The binder covered a surface of the Cysteine-rich CPCC domain-containing protein, a bacterial target, where hydrophobic side chains on strands lay among largely polar and charged loops. All structures and binding changes described here were computed from modelled interfaces, not measured.

Target sequence: MVEFQRAQANGRFYCDCCGYNTLNEKPNGTYQICTTCFWEDDPIQKDDPNYKGGANQVSLNQAKKNFAEFGACERDMIKNVQKVHKSDIRNPKYKIE

Starting minibinder sequence: QSPRAMRERFGLALQQLSDEELEREFREFMAFVRERGGRLSREEAAYDQVIAHQILLRARARAREAAAQ

In silico complex, binder last:
Amino acid sequence: MVEFQRAQANGRFYCDCCGYNTLNEKPNGTYQICTTCFWEDDPIQKDDPNYKGGANQVSLNQAKKNFAEFGACERDMIKNVQKVHKSDIRNPKYKIE
Amino acid sequence: QSPRAMRERFGLALQQLSDEELEREFREFMAFVRERGGRLSREEAAYDQVIAHQILLRARARAREAAAQ
């Protein structure tokens, strides 16, 4: 069973940062914002997960660690993030580098 | 109506809200989304992104202003 097909059962896609199926469009460099962790889908940072100079103040790899630590991709977003909803599904292949 | 025109119109309206009003609007919209299991129409998904983007812009502006002090 392909995991992204299950997440698409409700028409949502996995966020690269938090791994939950919070996105309404496929995140292929769309600049959409995950309302759970506030990661912005920057194509350069998606392609190079250590790149810090994109739409986000931190790299994707750092953002994943930040989410695990304090629930947001960046400290500046802590006040705005939303609690993971019980119906959200996490990407089974999600990992922090 | 086009997704571009709708996003632009909503963004302009949201810019008039105070920080507190915008945060309330976001919480209320997220509660609406949760009640429906996270499923959104095309128009609701656009509004979701307009709110998130405005919140992001304000957070970035505050951080930039603080760094300039």

The binder's third helix ran across target I33, F38 and M77, while its second helix reached target T35, F38, Q82 and H85. Each trial mutated the working design, meaning the best binder so far.

## Trial 1: Position 60

For R to E at position 60, the model expected binding to fall sharply. On the third helix, R60 had formed a salt bridge with target E74, hydrogen-bonded to the backbone of target A55 and lain against target Q57 and M77. The variant could not be placed reliably, perhaps because an acid now faced an acid.

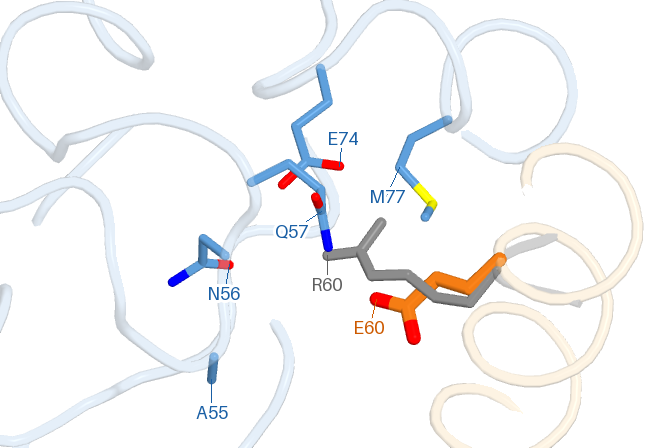
R (gray) to E (orange) at position 60, laid onto the earlier pose, with target A55, Q57, E74 and M77 in blue. Throughout, dashed lines are the polar contacts of just the one model drawn; the description keeps to bonds found in a majority of the models.

## Trial 2: Positions 45, 49 and 60

With A to Y at position 45, Q to I at 49 and R to Q at 60, the binder was expected to bind far less tightly. A45 had touched target N24, and Q49 had hydrogen-bonded to the backbone of target I33. No dependable pose emerged. Isoleucine's side chain cannot hydrogen-bond and glutamine lacks arginine's charge, so either may have contributed.

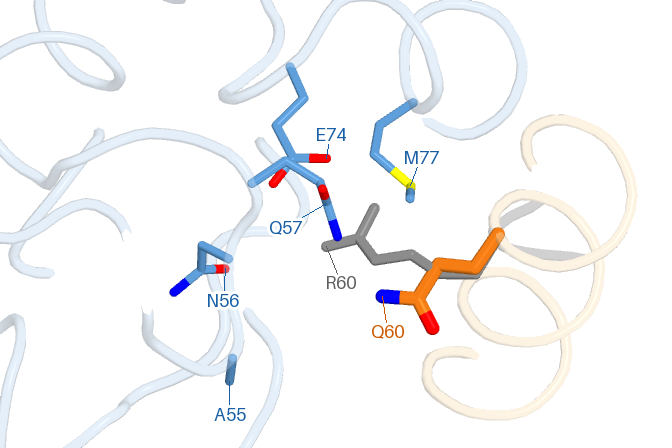
R to Q at position 60, overlaid on the earlier pose near target E74 and M77.

## Trial 3: Positions 38, 49, 55 and 60

Taking on G to W at position 38, Q to M at 49, I to N at 55 and R to I at 60 was predicted to impair engagement severely. Loop residue G38 had only grazed target R12, whereas I55 had rested on target F38 and N80. The model found no convincing complex, and no single mutation could be blamed.

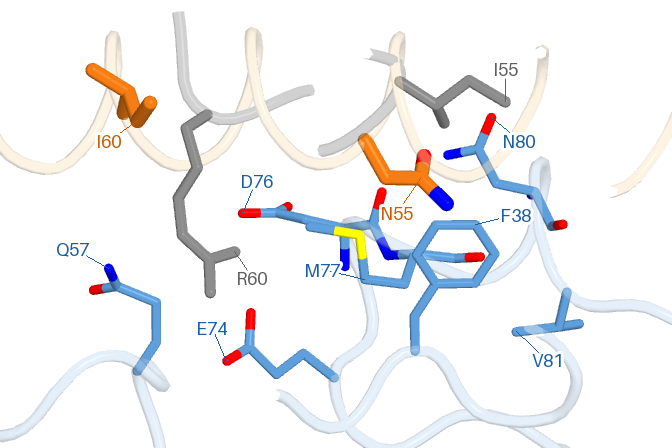
R to I at position 60 and I to N at 55, overlaid on the earlier pose near target F38, E74 and N80.

## Trial 4: Position 60

For R to A at position 60, the model expected a steep fall in binding. Alanine is too short to reach target E74, and the pose became uncertain. Since alanine adds no repelling charge, losing arginine's contacts appeared to be damaging in itself.

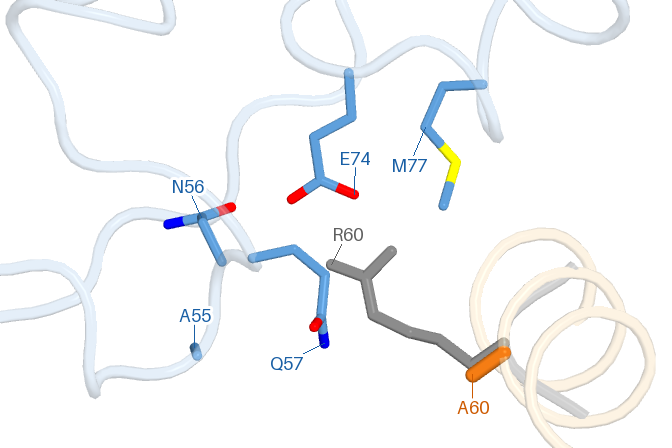
R to A at position 60, on the earlier pose beside target A55 and E74.

## Trial 5: Positions 52, 55 and 56

With A to V at position 52, I to G at 55 and L to I at 56, much weaker binding was expected. A52 and L56 had both covered target I33. No reliable pose remained; glycine removes a packing side chain and can loosen a helix, making it a plausible but unproven cause.

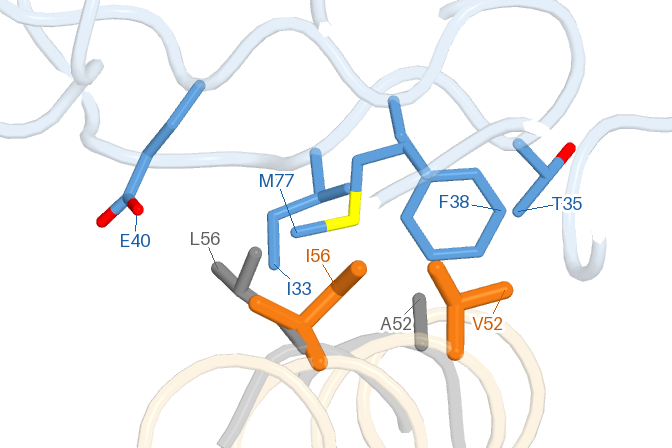
L to I at position 56 and A to V at 52, on the earlier pose near target I33, F38 and M77.

## Trial 6: Positions 45, 52, 53 and 55

Adopting A to V at positions 45 and 52, H to A at 53 and I to V at 55 was predicted to impair engagement greatly. H53 had leaned on target I33. Losing that contact, or adding several valines, which favor helices poorly, might explain why the binder could not be placed.

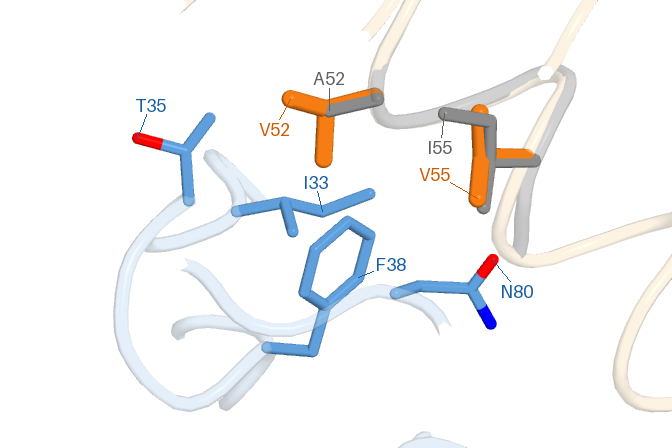
A to V at position 52 and I to V at 55, on the earlier pose near target I33, F38 and N80.

## Trial 7: Position 55

For I to T at position 55, the model expected binding to drop steeply. No trustworthy pose replaced the one in which I55 met target F38 and N80. Threonine is branched like isoleucine but smaller and polar, suggesting that this site needed hydrophobic character.

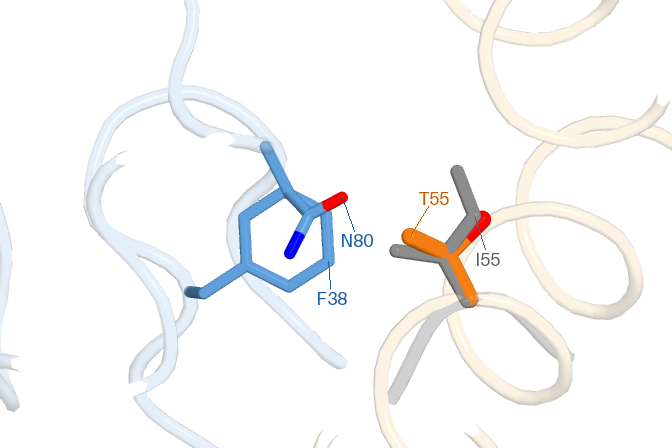
I to T at position 55, on the earlier pose beside target F38 and N80.

## Trial 8: Positions 45, 48, 49 and 55

With A to H at position 45, D to Y at 48, Q to I at 49 and I to M at 55, the binder was expected to bind much less tightly. D48 had just brushed target N24 and T35. The new rings may have crowded that area, but the pose was too uncertain to tell.

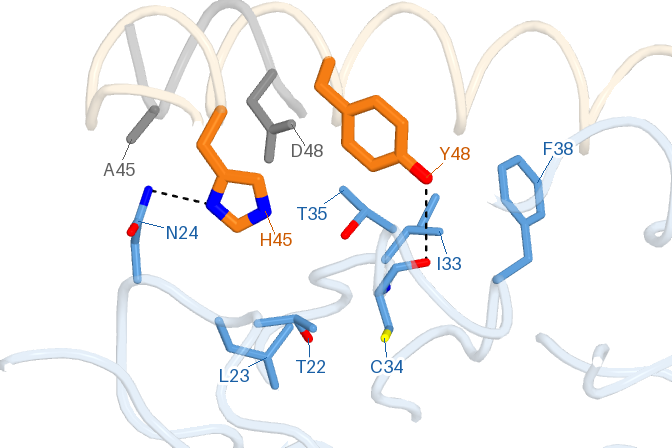
A to H at position 45 and D to Y at 48, near target N24 and T35.

## Trial 9: Positions 52, 60 and 63

Given A to R at position 52, R to T at 60 and A to K at 63, engagement was predicted to suffer badly. No credible pose formed. Lysine might have suited target D76, which A63 had touched, but the variant also removed R60 and put a bulky charge where A52 had met hydrophobic target I33.

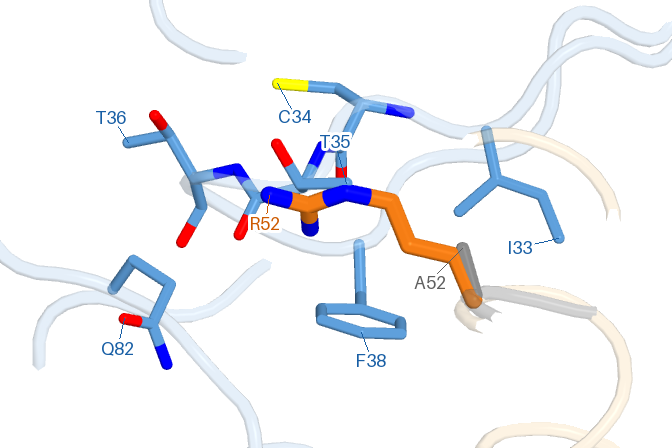
A to R at position 52, on the earlier pose near target I33, T35 and F38.

## Trial 10: Positions 26, 40, 52 and 63

For F to A at position 26, L to R at 40, A to S at 52 and A to I at 63, the model expected a large loss of binding. On the second helix, F26 had covered target T35, F38 and Q82. Removing its ring was one possible reason that no clear pose emerged.

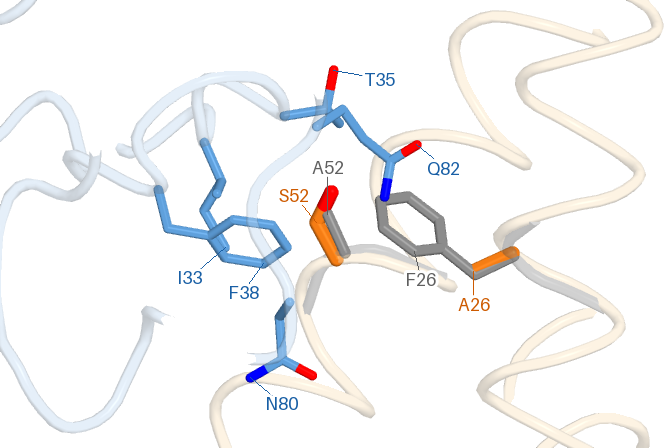
F to A at position 26 and A to S at 52, on the earlier pose near target I33, F38 and Q82.

## Trial 11: Positions 34, 45, 55 and 60

With R to V at position 34, A to L at 45, I to V at 55 and R to I at 60, far looser binding was expected. R34 had lain against target H85. The variant had no dependable pose, which the loss of R60 alone could have explained.

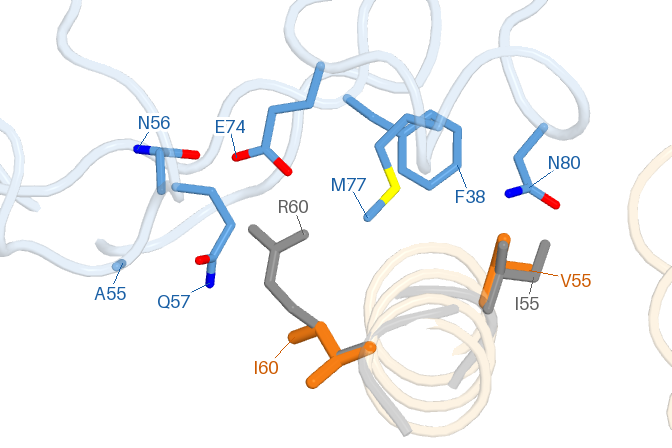
R to I at position 60 and I to V at 55, on the earlier pose near target F38, E74 and N80.

## Trial 12: Positions 48, 55 and 60

Taking on D to F at position 48, I to T at 55 and R to A at 60 was predicted to impair engagement heavily. The model could not place the binder. The latter two mutations, facing target F38 and E74, had each been harmful alone, obscuring any effect of the phenylalanine.

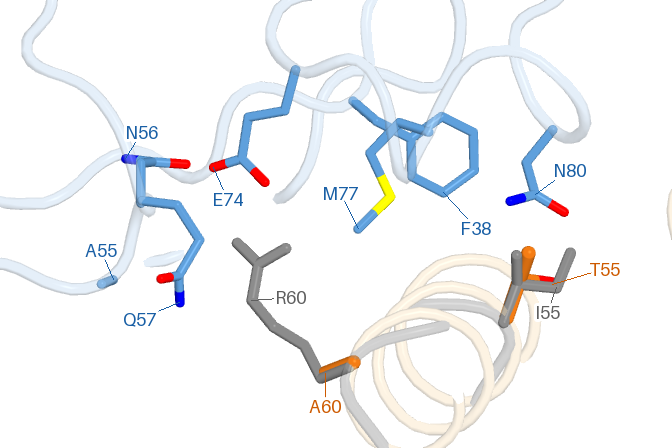
R to A at position 60 and I to T at 55, on the earlier pose near target F38 and E74.

## Trial 13: Position 45

For A to E at position 45, the model expected binding to hold about level. Glutamate touched target N24 as alanine had, suggesting that this polar edge had room for a longer, charged side chain without rewarding it. The mutation was not kept.

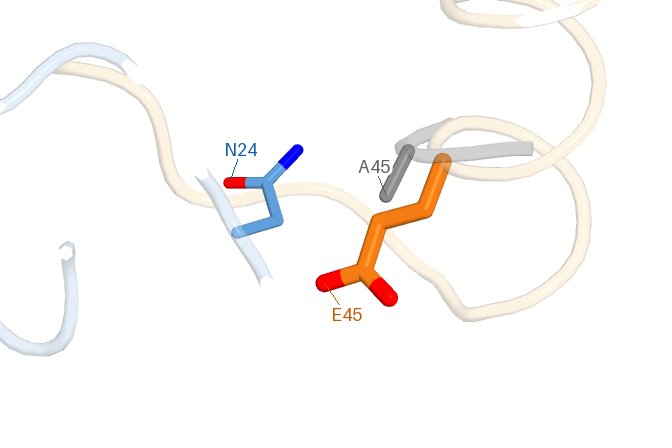
A to E at position 45, beside target N24.

## Trial 14: Position 53

With H to D at position 53, the binder was expected to bind far less tightly. The pose became unreliable. Aspartate probably replaced the ring poorly against target I33, and nearby target E40 may have repelled it.

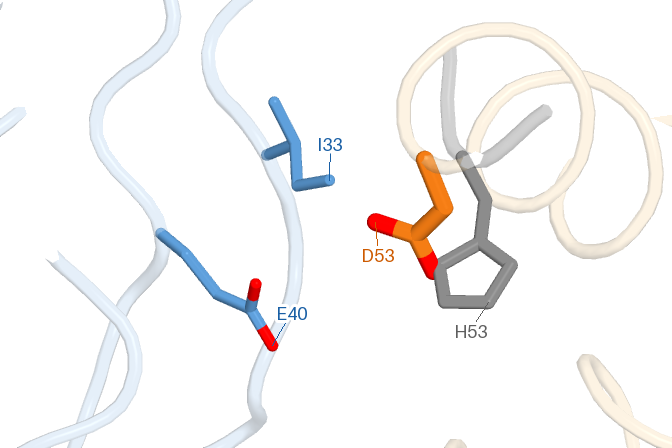
H to D at position 53, near target I33 and E40.

## Trial 15: Positions 38, 49 and 60

Adopting G to K at position 38, Q to S at 49 and R to L at 60 was predicted to weaken engagement greatly. No convincing complex resulted. Serine may have fallen short of target Q32 and I33, and leucine could not form a salt bridge with target E74. The starting sequence remained the working design.

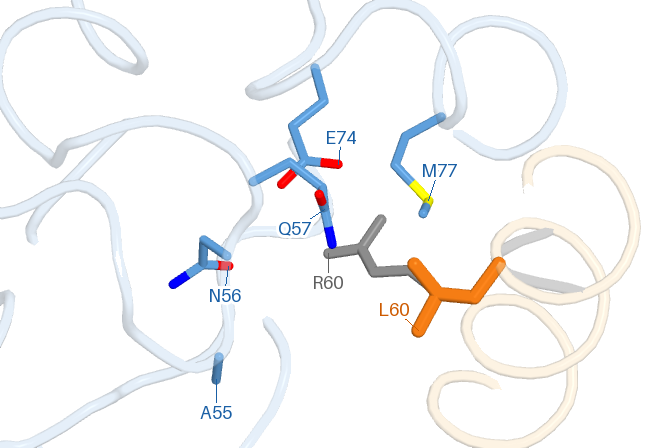
R to L at position 60, on the earlier pose near target E74 and M77.

## Trial 16: Position 30

For M to H at position 30, the model expected binding to rise. Histidine lay against target T35 and Q82, as methionine had, while binder H53 gained a hydrogen bond to the backbone of target Y31. A more polar side chain may have better suited this second-helix site and its polar neighbors. The mutation entered the working design.

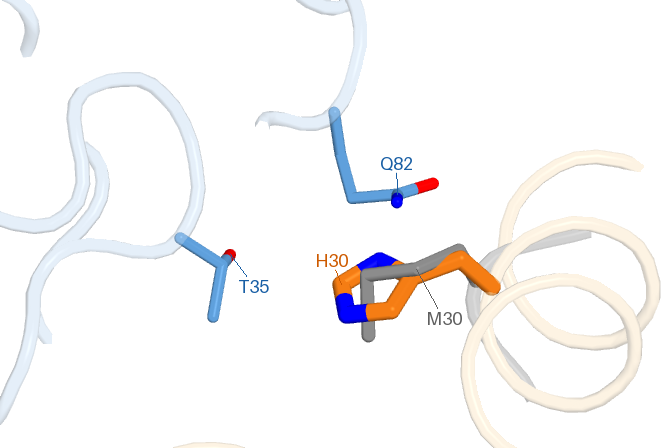
M to H at position 30, beside target T35 and Q82.

## Trial 17: Positions 30, 55 and 56

With H to N at position 30, I to V at 55 and L to V at 56, the binder was expected to bind more tightly. N30 kept target Q82 but left T35, V55 retained target F38 and N80, and V56 added target F38 to I33 and M77. Binder F26 traded target T35 and Q82 for N80, and binder E23 lost a salt bridge with target K79.

These mixed changes did not clearly explain the gain, though valine, unlike threonine, kept position 55 hydrophobic. All three mutations were carried forward.

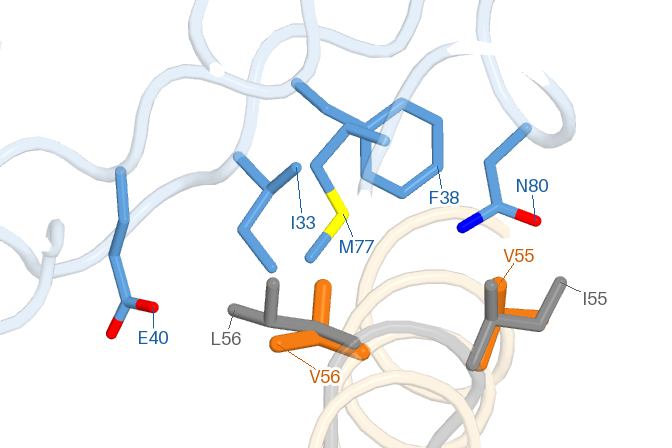
L to V at position 56 and I to V at 55, near target I33, F38, M77 and N80.

## Trial 18: Positions 32, 36, 48 and 52

Given F to Y at position 32, R to K at 36, D to Q at 48 and A to V at 52, engagement was predicted to be enhanced. Positions 32 and 36 made no lasting target contact before or after. Q48 settled against target T35, which aspartate had only skimmed, and V52 reached it too while keeping target I33 and F38.

Binder F26 returned from target N80 to T35, binder E23 hydrogen-bonded to target N80, and binder R27 replaced N30 in packing against target Q82. Binder G37 lost a backbone hydrogen bond to target S87. Fuller packing around target T35 may have helped, and all four mutations were kept. Valine at 52 had also appeared in losing trials, showing that a failed combination need not condemn each member.

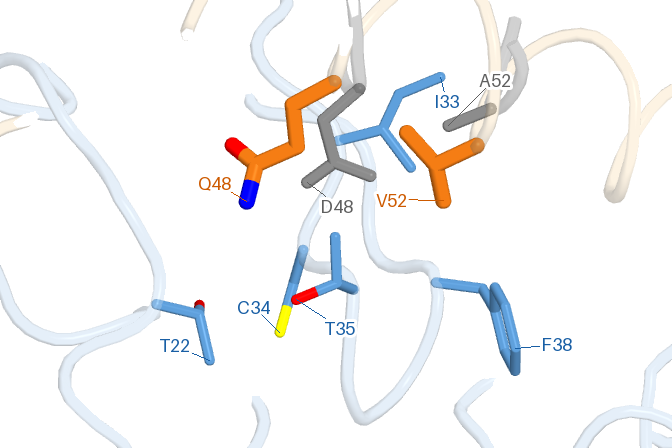
A to V at position 52 and D to Q at 48, near target I33, T35 and F38.

## Trial 19: Positions 4, 30, 59 and 60

For R to A at position 4, N to H at 30, A to I at 59 and R to E at 60, the model expected binding to fall sharply. First-helix R4 had paired with target E40 and R60 with target E74, while N30 had hydrogen-bonded to target Q82 and A59 had touched target M77. No reliable pose remained, plausibly through loss of the salt bridges, and the working design stayed unchanged.

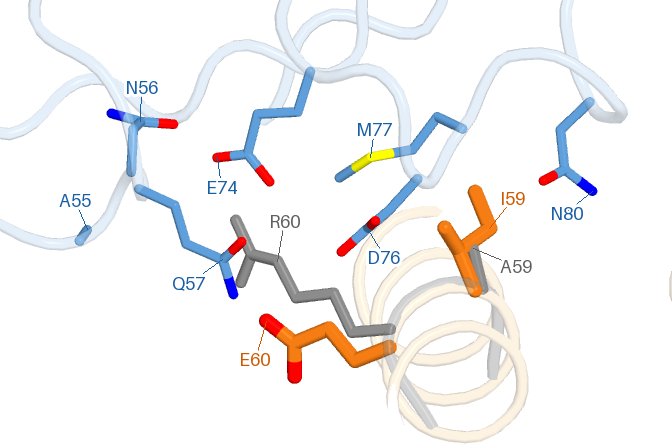
R to E at position 60 and A to I at 59, on the earlier pose near target E74, D76 and M77.

## The resulting design

The best design came from trial 18 and was predicted to bind far better than the start. It carried N30, Y32, K36, Q48, V52, V55 and V56.

Final sequence: QSPRAMRERFGLALQQLSDEELEREFREFNAYVREKGGRLSREEAAYQQVIVHQVVLRARARAREAAAQ

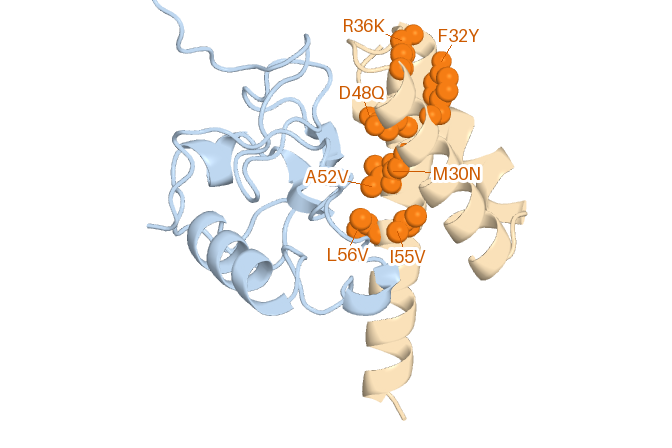
The final complex, with the target pale blue, the binder pale orange and side chains that differ from the start as orange spheres.

The predictions favored a compact hydrophobic face over target I33, T35, F38, M77 and N80, supplied by binder F26 and valines at 52, 55 and 56, although the valines were tested only in combinations. They favored keeping histidine at 53 against target I33 and arginine at 60 opposite target E74.

Around this center, the preferred design had neutral polar side chains at 30, 48 and 49, with Q49 hydrogen-bonding to the target's backbone. Binder R4 and R7 paired with target E40, binder R34 with target D88 and binder R39 with target E25, though none was tested alone. Position 45 accepted either alanine or glutamate. The changes the predictions most clearly disfavored were replacing R60, putting an acid at 53 and making position 55 polar.